Student: The target is the bacterial Immunity MXAN-0049 protein domain-containing protein.

Target sequence: MNFYLIGSLEGFNDLRFPNVEDWQNCMGHAEGLLKQWNPPEMEYIWKKSNRHKHFDLSQFCNPLLTISDKALSILENILIKNGEILDIKSPKGFYFFHCTNIIDALIEKESDIVWLDKERGWVSCINKFVLDKNKIQEQTIFRLPNVNCRYTFYGEEFKNLVLKHHLQGIHFDRYETIIIK

Starting nanobody: EVQLVESGGGVVQPGGSLRLSCAASGFTISDKLMYWYRQAAGIERELIASIFSDDSTYYVDSVKGRFTISRDNSENTMYLQMNSLRAEDTGLYYCAKRPPNGYSPGLSLEERHYWGQGTLVTVSS

The two are predicted to dock like this:
């Protein structure tokens, strides 16, 4: 089995929160966001560009995955098992997926972790992930625990659906090394 | 109150056609993601078609080229035109709408959407 981190491709007009604090308030919620969710008005990064393509998936608002109507129709069954779907007030035709499936799968001693503050558990980045196979072998999408919430892992079923249906906007070829043992 | 009422089901021979309707009340169907699902005996409801906020469409492989989803915003009604019907198309057909704001993980499909009561389509010789 394989798991992937995803990245956003250039050439698409992503959505952003007009107020960065609203985006920051979405971080770190293992219990989810839905109970207090007020669908936001998002804005396109490029207001007057005809060079940018329509995206179906965008990692720009990580830990929220922005998804189109098409992506939602195709992916809903695997997404809803692993998190929640949140509405966007405007523009129409987009939603967020927020993964709430937290699995403490990282084998820290074998991983290449760059710490900001190891005693407090503050991670700068992770260059090599060594993941515990027994914790993830039945998982399809999961997120690592920690306060920065940067790492959601997507399994082969998700990748295969994205490629089969030509869902635009993301790639699976991140630089980080992922080892499952 | 959100209500969806399907109609237009019936008995038809293989190769025949039917047009299903989904009359909506309590919300405006324009610019909404809407669905058609079907349920055969012994199987969970399956998505068969979606109409997107911009009126573009998605179909699962088993119905692509035979079924057409559309809507008439002035009548607040969604349609499913079914052509070249086969015995395996027999089942109960539902229209569906997502709840406002979103939905929680772990909800069953039946709990996840607003549904109509369904309309029965029987394809038999």
């Amino acid at each position: 089995m394989n798991f992937y981190l995803i990245g956003s491709l250039e050439g698409f007009n992503d959505l952003r929160f007009p107020n960065v604090e609203d985006w920051q308030n979405c971080m770190g919620h293992a219990e989810g966001l839905l109970k207090q969710w007020n669908p936001p008005e998002m804005e396109y990064i490029w207001k007057k560009s005809n060079r940018h393509k329509h995206f179906d998936l965008s990692q720009f608002c990580n830990p929220l995955l922005t998804i189109s109507d098409k992506a939602l129709s195709i992916l809903e069954n695997i997404l809803i098992k692993n998190g929640e779907i949140l509405d966007i007030k405007s523009p129409k035709g987009f939603y967020f997926f927020h993964c709430t499936n937290i699995i403490d799968a990282l084998i820290e001693k074998e991983s290449d972790i760059v710490w900001l503050d190891k005693e407090r558990g503050w991670v700068s980045c992770i260059n090599k992930f060594v993941l515990d196979k027994n914790k993830i072998q039945e998982q399809t999408i999961f997120r690592l625990p920690n306060v920065n919430c940067r790492y959601t892992f997507y399994g082969e079923e998700f990748k295969n659906l994205v490629l089969k249906h030509h869902l635009q906007g993301i790639h699976f070829d991140r630089y980080e090394t992922i080892i499952i043992k | 109150e959100v209500q969806l009422v399907e109609s237009g089901g019936g008995v038809v021979q293989p190769g025949g056609s039917l047009r299903l309707s989904c009359a909506a009340s309590g919300f405006t169907i324009s610019d909404k993601l809407m669905y058609w699902y079907r349920q055969a005996a012994g199987i969970e409801r399956e998505l068969i078609a979606s109409i997107f906020s911009d009126d573009s469409t998605y179909y699962v492989d088993s119905v692509k080229g035979r079924f057409t989803i559309s809507r008439d915003n002035s009548e607040n009604t969604m349609y499913l035109q079914m052509n070249s019907l086969r015995a395996e198309d027999t089942g109960l057909y539902y229209c569906a709408k997502r709840p406002p704001n979103g939905y929680s993980p772990g909800l069953s499909l039946e709990e996840r959407h607003y549904w109509g009561q369904g309309t029965l389509v029987t394809v038999s010789s």

Tutor: Every structure and outcome here is a computed prediction, not a laboratory measurement.

Student: What does G102L, in the binder's CDR3, do?

Tutor: It is expected to hurt badly. The glycine just grazes the target's L34, I85 and D87, and with leucine the binder has no reliable placement. The loop may lack room for a side chain here, or need a backbone shape that glycine allows. The starting design remains the running best.

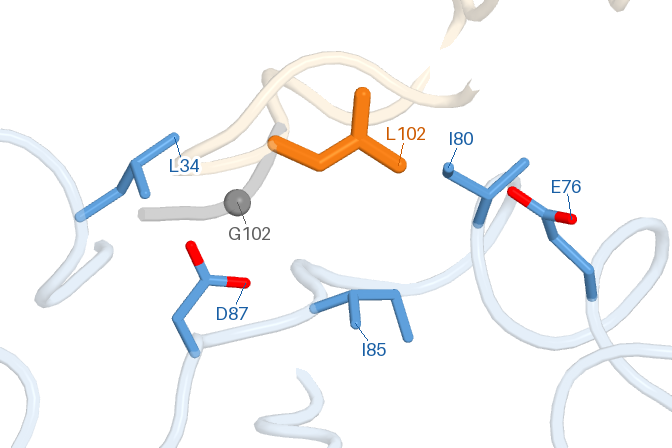
G102L near target L34, I85 and D87, with the old residue gray, the new one orange and target residues blue. Here and below, any dashes link polar atoms that lie close in one sampled model; the text goes by what most predictions agree on, which may be fewer bonds.

Student: What about F52D, in CDR2?

Tutor: This is expected to hurt a great deal. F52 rests against the target's D69 and K70, while the mutant has no dependable pose. Aspartate gives up the broad ring and would put a negative charge beside D69, either of which could explain the loss. F52 stays.

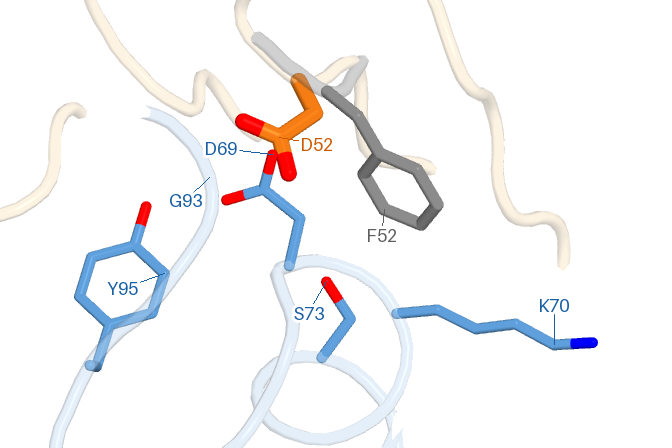
F52D overlaid on the earlier design's pose, near target D69, K70 and S73.

Student: And F52Y+R98M+P100N, spanning CDR2 and CDR3?

Tutor: Together they are expected to hurt severely, and none is kept. In the running best, F52 lies against target D69 and K70, R98 forms a salt bridge with target D87 and leans on L72 and Y95, and P100 skims D87. Methionine cannot make that salt bridge, but with an uncertain pose and three substitutions, the blame cannot be assigned.

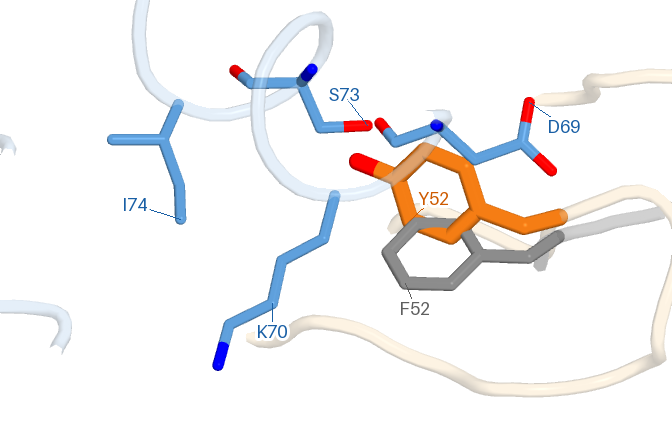
F52Y overlaid on the earlier design's pose, near target D69, K70, S73 and I74.

Student: How does S50H, in CDR2, fare?

Tutor: It is expected to hurt greatly. The small serine hydrogen-bonds to the target's S73, on a helix. With histidine no convincing complex emerges, perhaps because the ring is too bulky for so close an approach. Serine is retained.

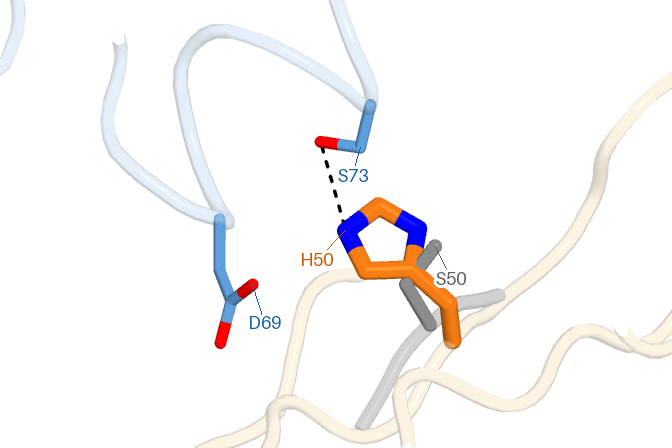
S50H beside target D69 and S73.

Student: What happens with Y58R+P105L+R112L?

Tutor: The set is expected to hurt heavily and is dropped. Y58, in CDR2, sits against target I74 and H165. In CDR3, P105 meets target G83 and E84, while R112 pairs with the charge of target E76 and touches I80. The mutant alters all three patches and cannot be placed reliably, so their separate effects are unknown.

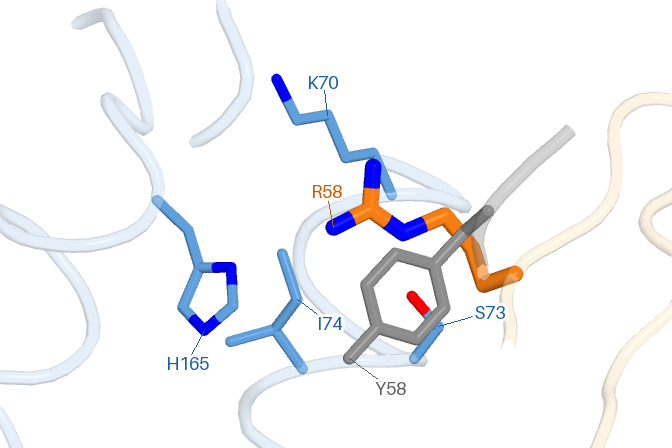
Y58R among target K70, S73, I74 and H165.

Student: And L33Y+G102Y+H113D?

Tutor: This mutant is also expected to hurt badly, leaving the running best unchanged. L33, in CDR1, nestles against target D69, L72 and Y95. In CDR3, G102 makes only glancing contacts, and H113 brushes target E76. The new pose is uncertain. The tyrosines could crowd the interface, as leucine may have at 102, and aspartate could repel E76, but no cause is isolated.

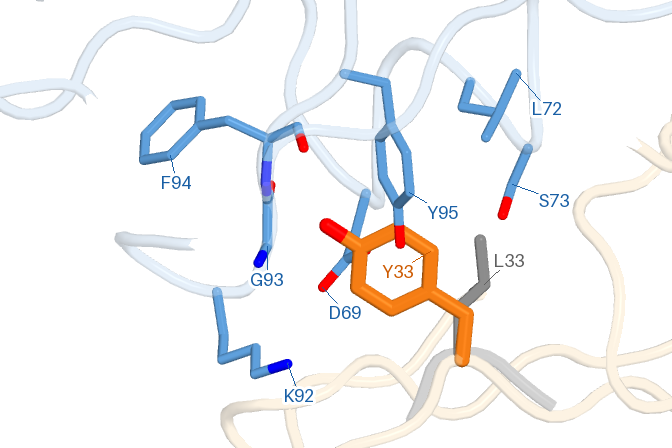
L33Y overlaid on the earlier design's pose, near target D69, L72 and Y95.

Student: What does Y35W do in CDR1?

Tutor: It is expected to help, and becomes the running best. Tyrosine hydrogen-bonds to target E76, whereas tryptophan bonds to S73 on the same helix. The binder's S53 gains a hydrogen bond to the backbone of target G93, and its H113 gains one to E76, although R98 loses touch with target L72. The larger ring, still a hydrogen-bond donor, may seat the binder better.

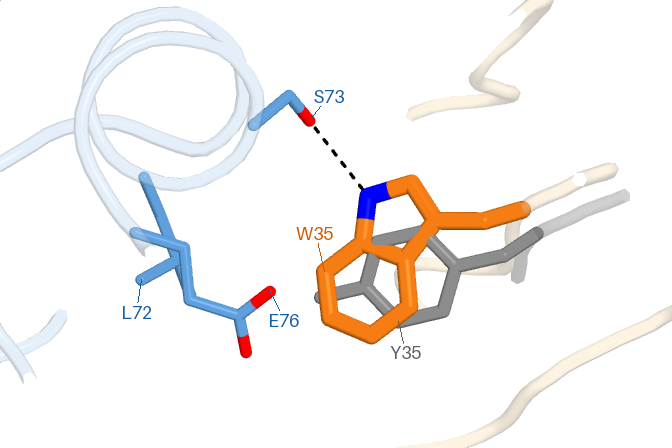
Y35W beside target L72, S73 and E76.

Student: How about R98Y, in CDR3?

Tutor: That is expected to hurt, so R98 stays. Tyrosine contacts target L72 and I85 as well as Y95, but replaces the salt bridge to D87 with a hydrogen bond. The binder also loses the bond from S53 to target G93 and the backbone pairing of N101 with D87. Extra packing apparently does not repay those polar losses.

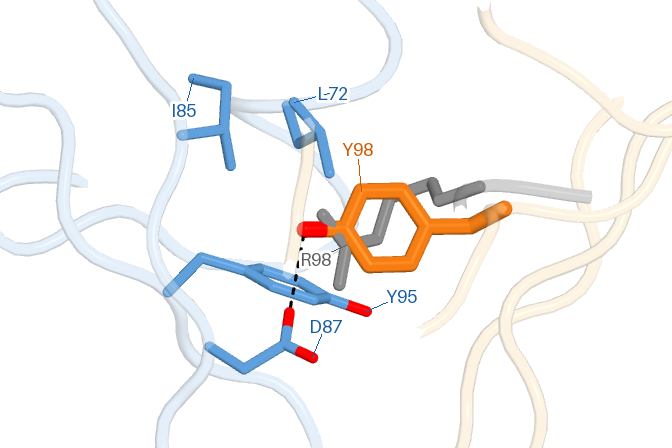
R98Y among target L72, I85, D87 and Y95.

Student: And P105N, further along that loop?

Tutor: This substitution is expected to help and is carried forward. Proline lies against target G83 and E84. Asparagine touches K81 and makes a backbone-to-backbone hydrogen bond with G83, while the binder's Y58 picks up contact with target H165. Unlike proline, asparagine has a backbone NH to donate, which may contribute.

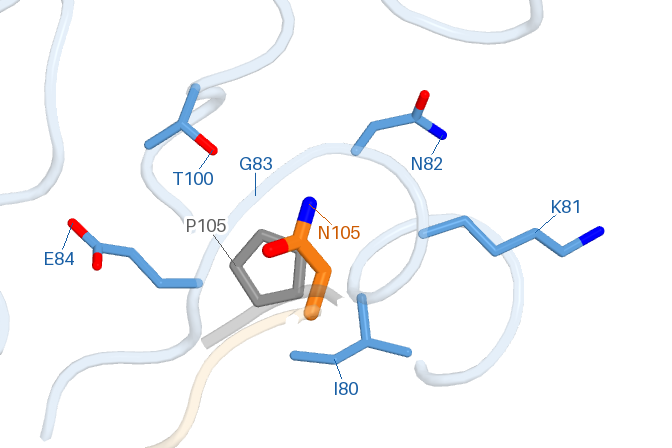
P105N near target K81, G83 and E84.

Student: What about its neighbor, S104G?

Tutor: It is expected to help, and joins the running best. Both residues only skim target L34, I80, G83 and E84, and the binder's N105 loses its contact with target K81, so the contacts do not explain the gain. Glycine might let the loop turn more easily.

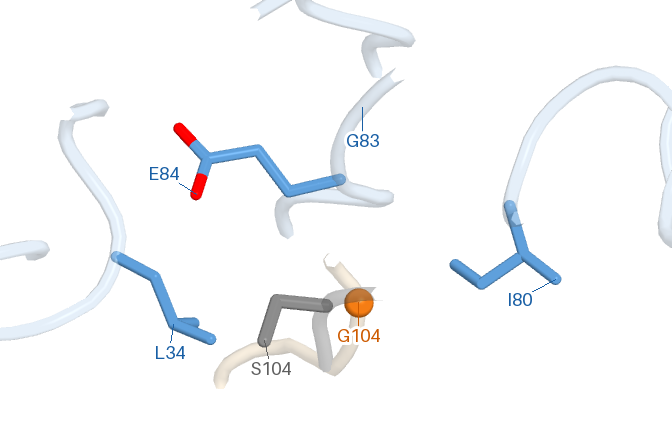
S104G near target L34, I80, G83 and E84.

Student: And G104R at the same position?

Tutor: Arginine is expected to hurt sharply, so glycine stays. The same faint contacts remain and offer no explanation. Glycine outdoing both serine and arginine suggests that this spot favors smallness or backbone freedom.

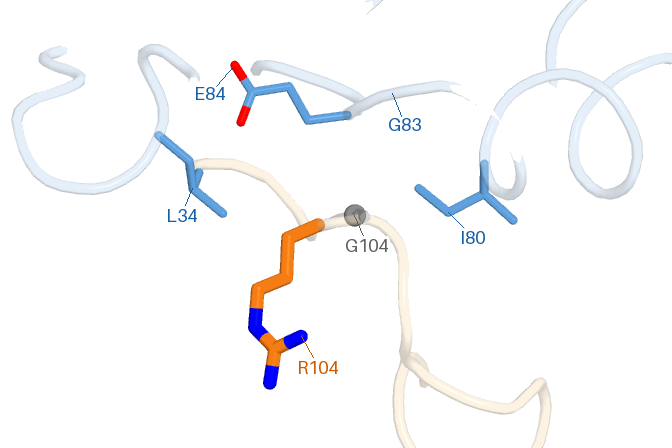
G104R near target L34, I80, G83 and E84.

Student: What comes of Y103W, also in CDR3?

Tutor: It is expected to hurt a lot and is discarded. Y103 hydrogen-bonds to target E76, fits against E76, I80 and I85, and pairs its backbone with that of I85. Tryptophan keeps all this and reaches target L72, while the binder's W35 loses its contact there. The two large rings may compete for space, though the contacts hardly account for so large a drop.

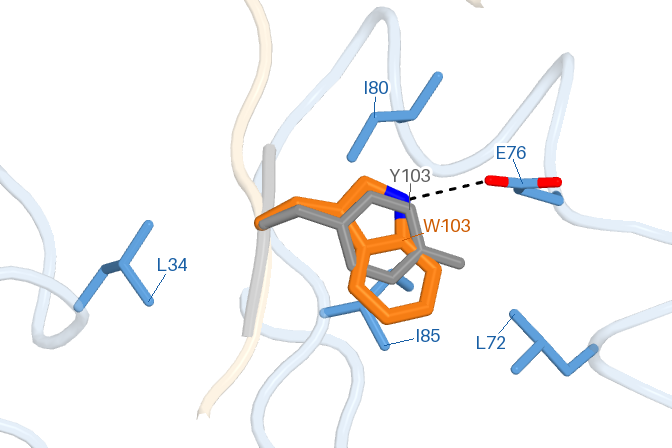
Y103W among target L72, E76, I80 and I85.

Student: How does N101R, in the same loop, compare?

Tutor: It is expected to make little difference. Arginine preserves asparagine's contact with target P39 and the backbone-mediated bonds to D87, and adds hydrogen bonds to the backbone of target L34 and W37. The shared backbone contacts may matter more than the side chain. The running best keeps N101.

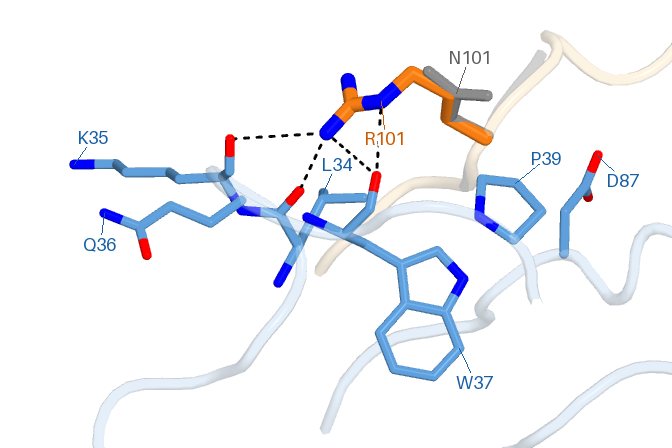
N101R near target L34, W37, P39 and D87.

Student: What about N105L?

Tutor: Leucine is expected to hurt and is not adopted. In the running best, N105 has its backbone bond to target G83 plus hydrogen bonds to target E84 and T100. Leucine merely rests against K81, N82 and G83, which seems a poor exchange for those bonds.

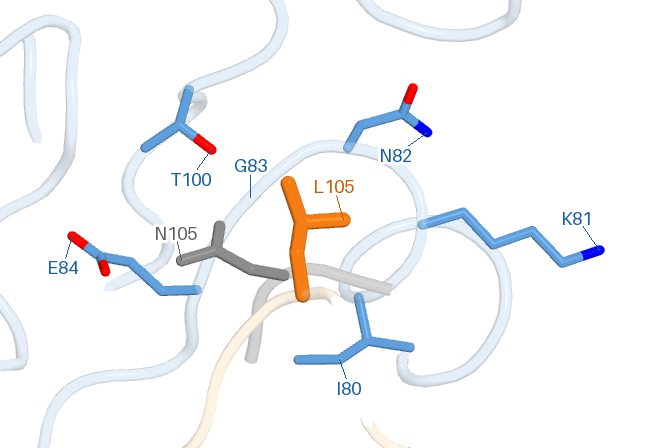
N105L near target K81, N82, G83, E84 and T100.

Student: And P100E+N105P+R112E, all in CDR3?

Tutor: The combination is expected to help and becomes the running best. E100, like the proline before it, only grazes target D87. Restoring P105 trades asparagine's hydrogen bonds for simple contact with target G83. E112 still touches target I80, but gives up arginine's salt bridge to E76 and its contacts with N77. Elsewhere, the binder's W35 and L109 gain packing against E76, and its Y58 hydrogen-bonds to target H165, while S53 loses its bond to target G93. The binder may settle differently around the helix, but no single substitution can take the credit.

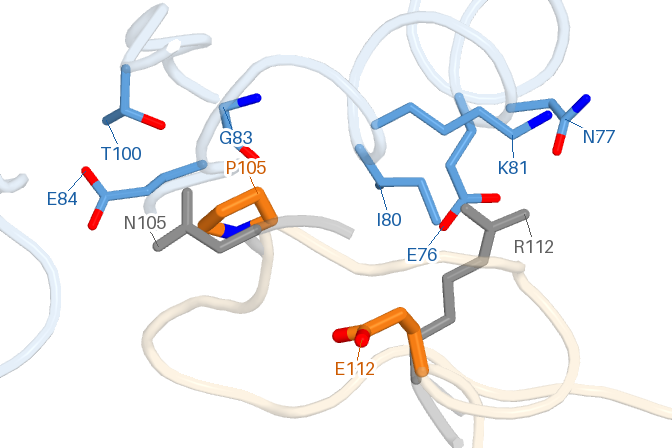
N105P and R112E near target E76, N77, I80 and G83.

Student: Which design is best overall?

Tutor: That last mutant, whose predicted interface is confident and far better than the starting one. It carries Y35W+P100E+S104G+R112E, with position 105 back at proline.

Final sequence: EVQLVESGGGVVQPGGSLRLSCAASGFTISDKLMWWYRQAAGIERELIASIFSDDSTYYVDSVKGRFTISRDNSENTMYLQMNSLRAEDTGLYYCAKRPENGYGPGLSLEEEHYWGQGTLVTVSS

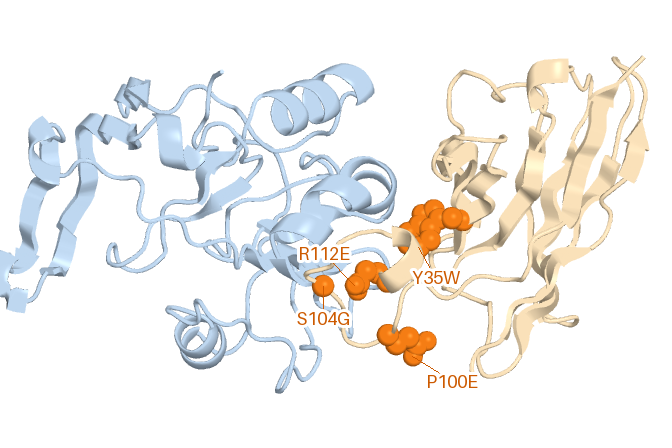
The whole final complex, with the target pale blue, the binder pale orange and side chains that differ from the start as orange spheres.

Student: So what does this target want from a binder?

Tutor: Along the target's helical stretch from D69 to E76, the predictions favor nonpolar and aromatic side chains mixed with small hydrogen-bonding ones. On the binder, that means tryptophan at 35, phenylalanine rather than aspartate at 52, and serine rather than histidine at 50. L33, framework L47, S53 and Y58 complete that face, though none is changed alone.

In CDR3, they favor arginine at 98 to pair with target D87, tyrosine at 103 against target E76, I80 and I85, and glycines on either side at 102 and 104. The backbones of binder residues 101, 103 and 106 bond to those of target D87, I85 and I80, while the binder's L109 and H113 meet E76. Position 101 accepts asparagine or arginine. At 105, asparagine does best as a single change, yet proline serves in company with E100 and E112, which are supported only as part of that set.

The predictions argue against bulk at 50, 102 and 104, tryptophan at 103, and trading polar bonds for packing with tyrosine at 98 or leucine at 105. Added contacts alone do not make a design expected to bind better.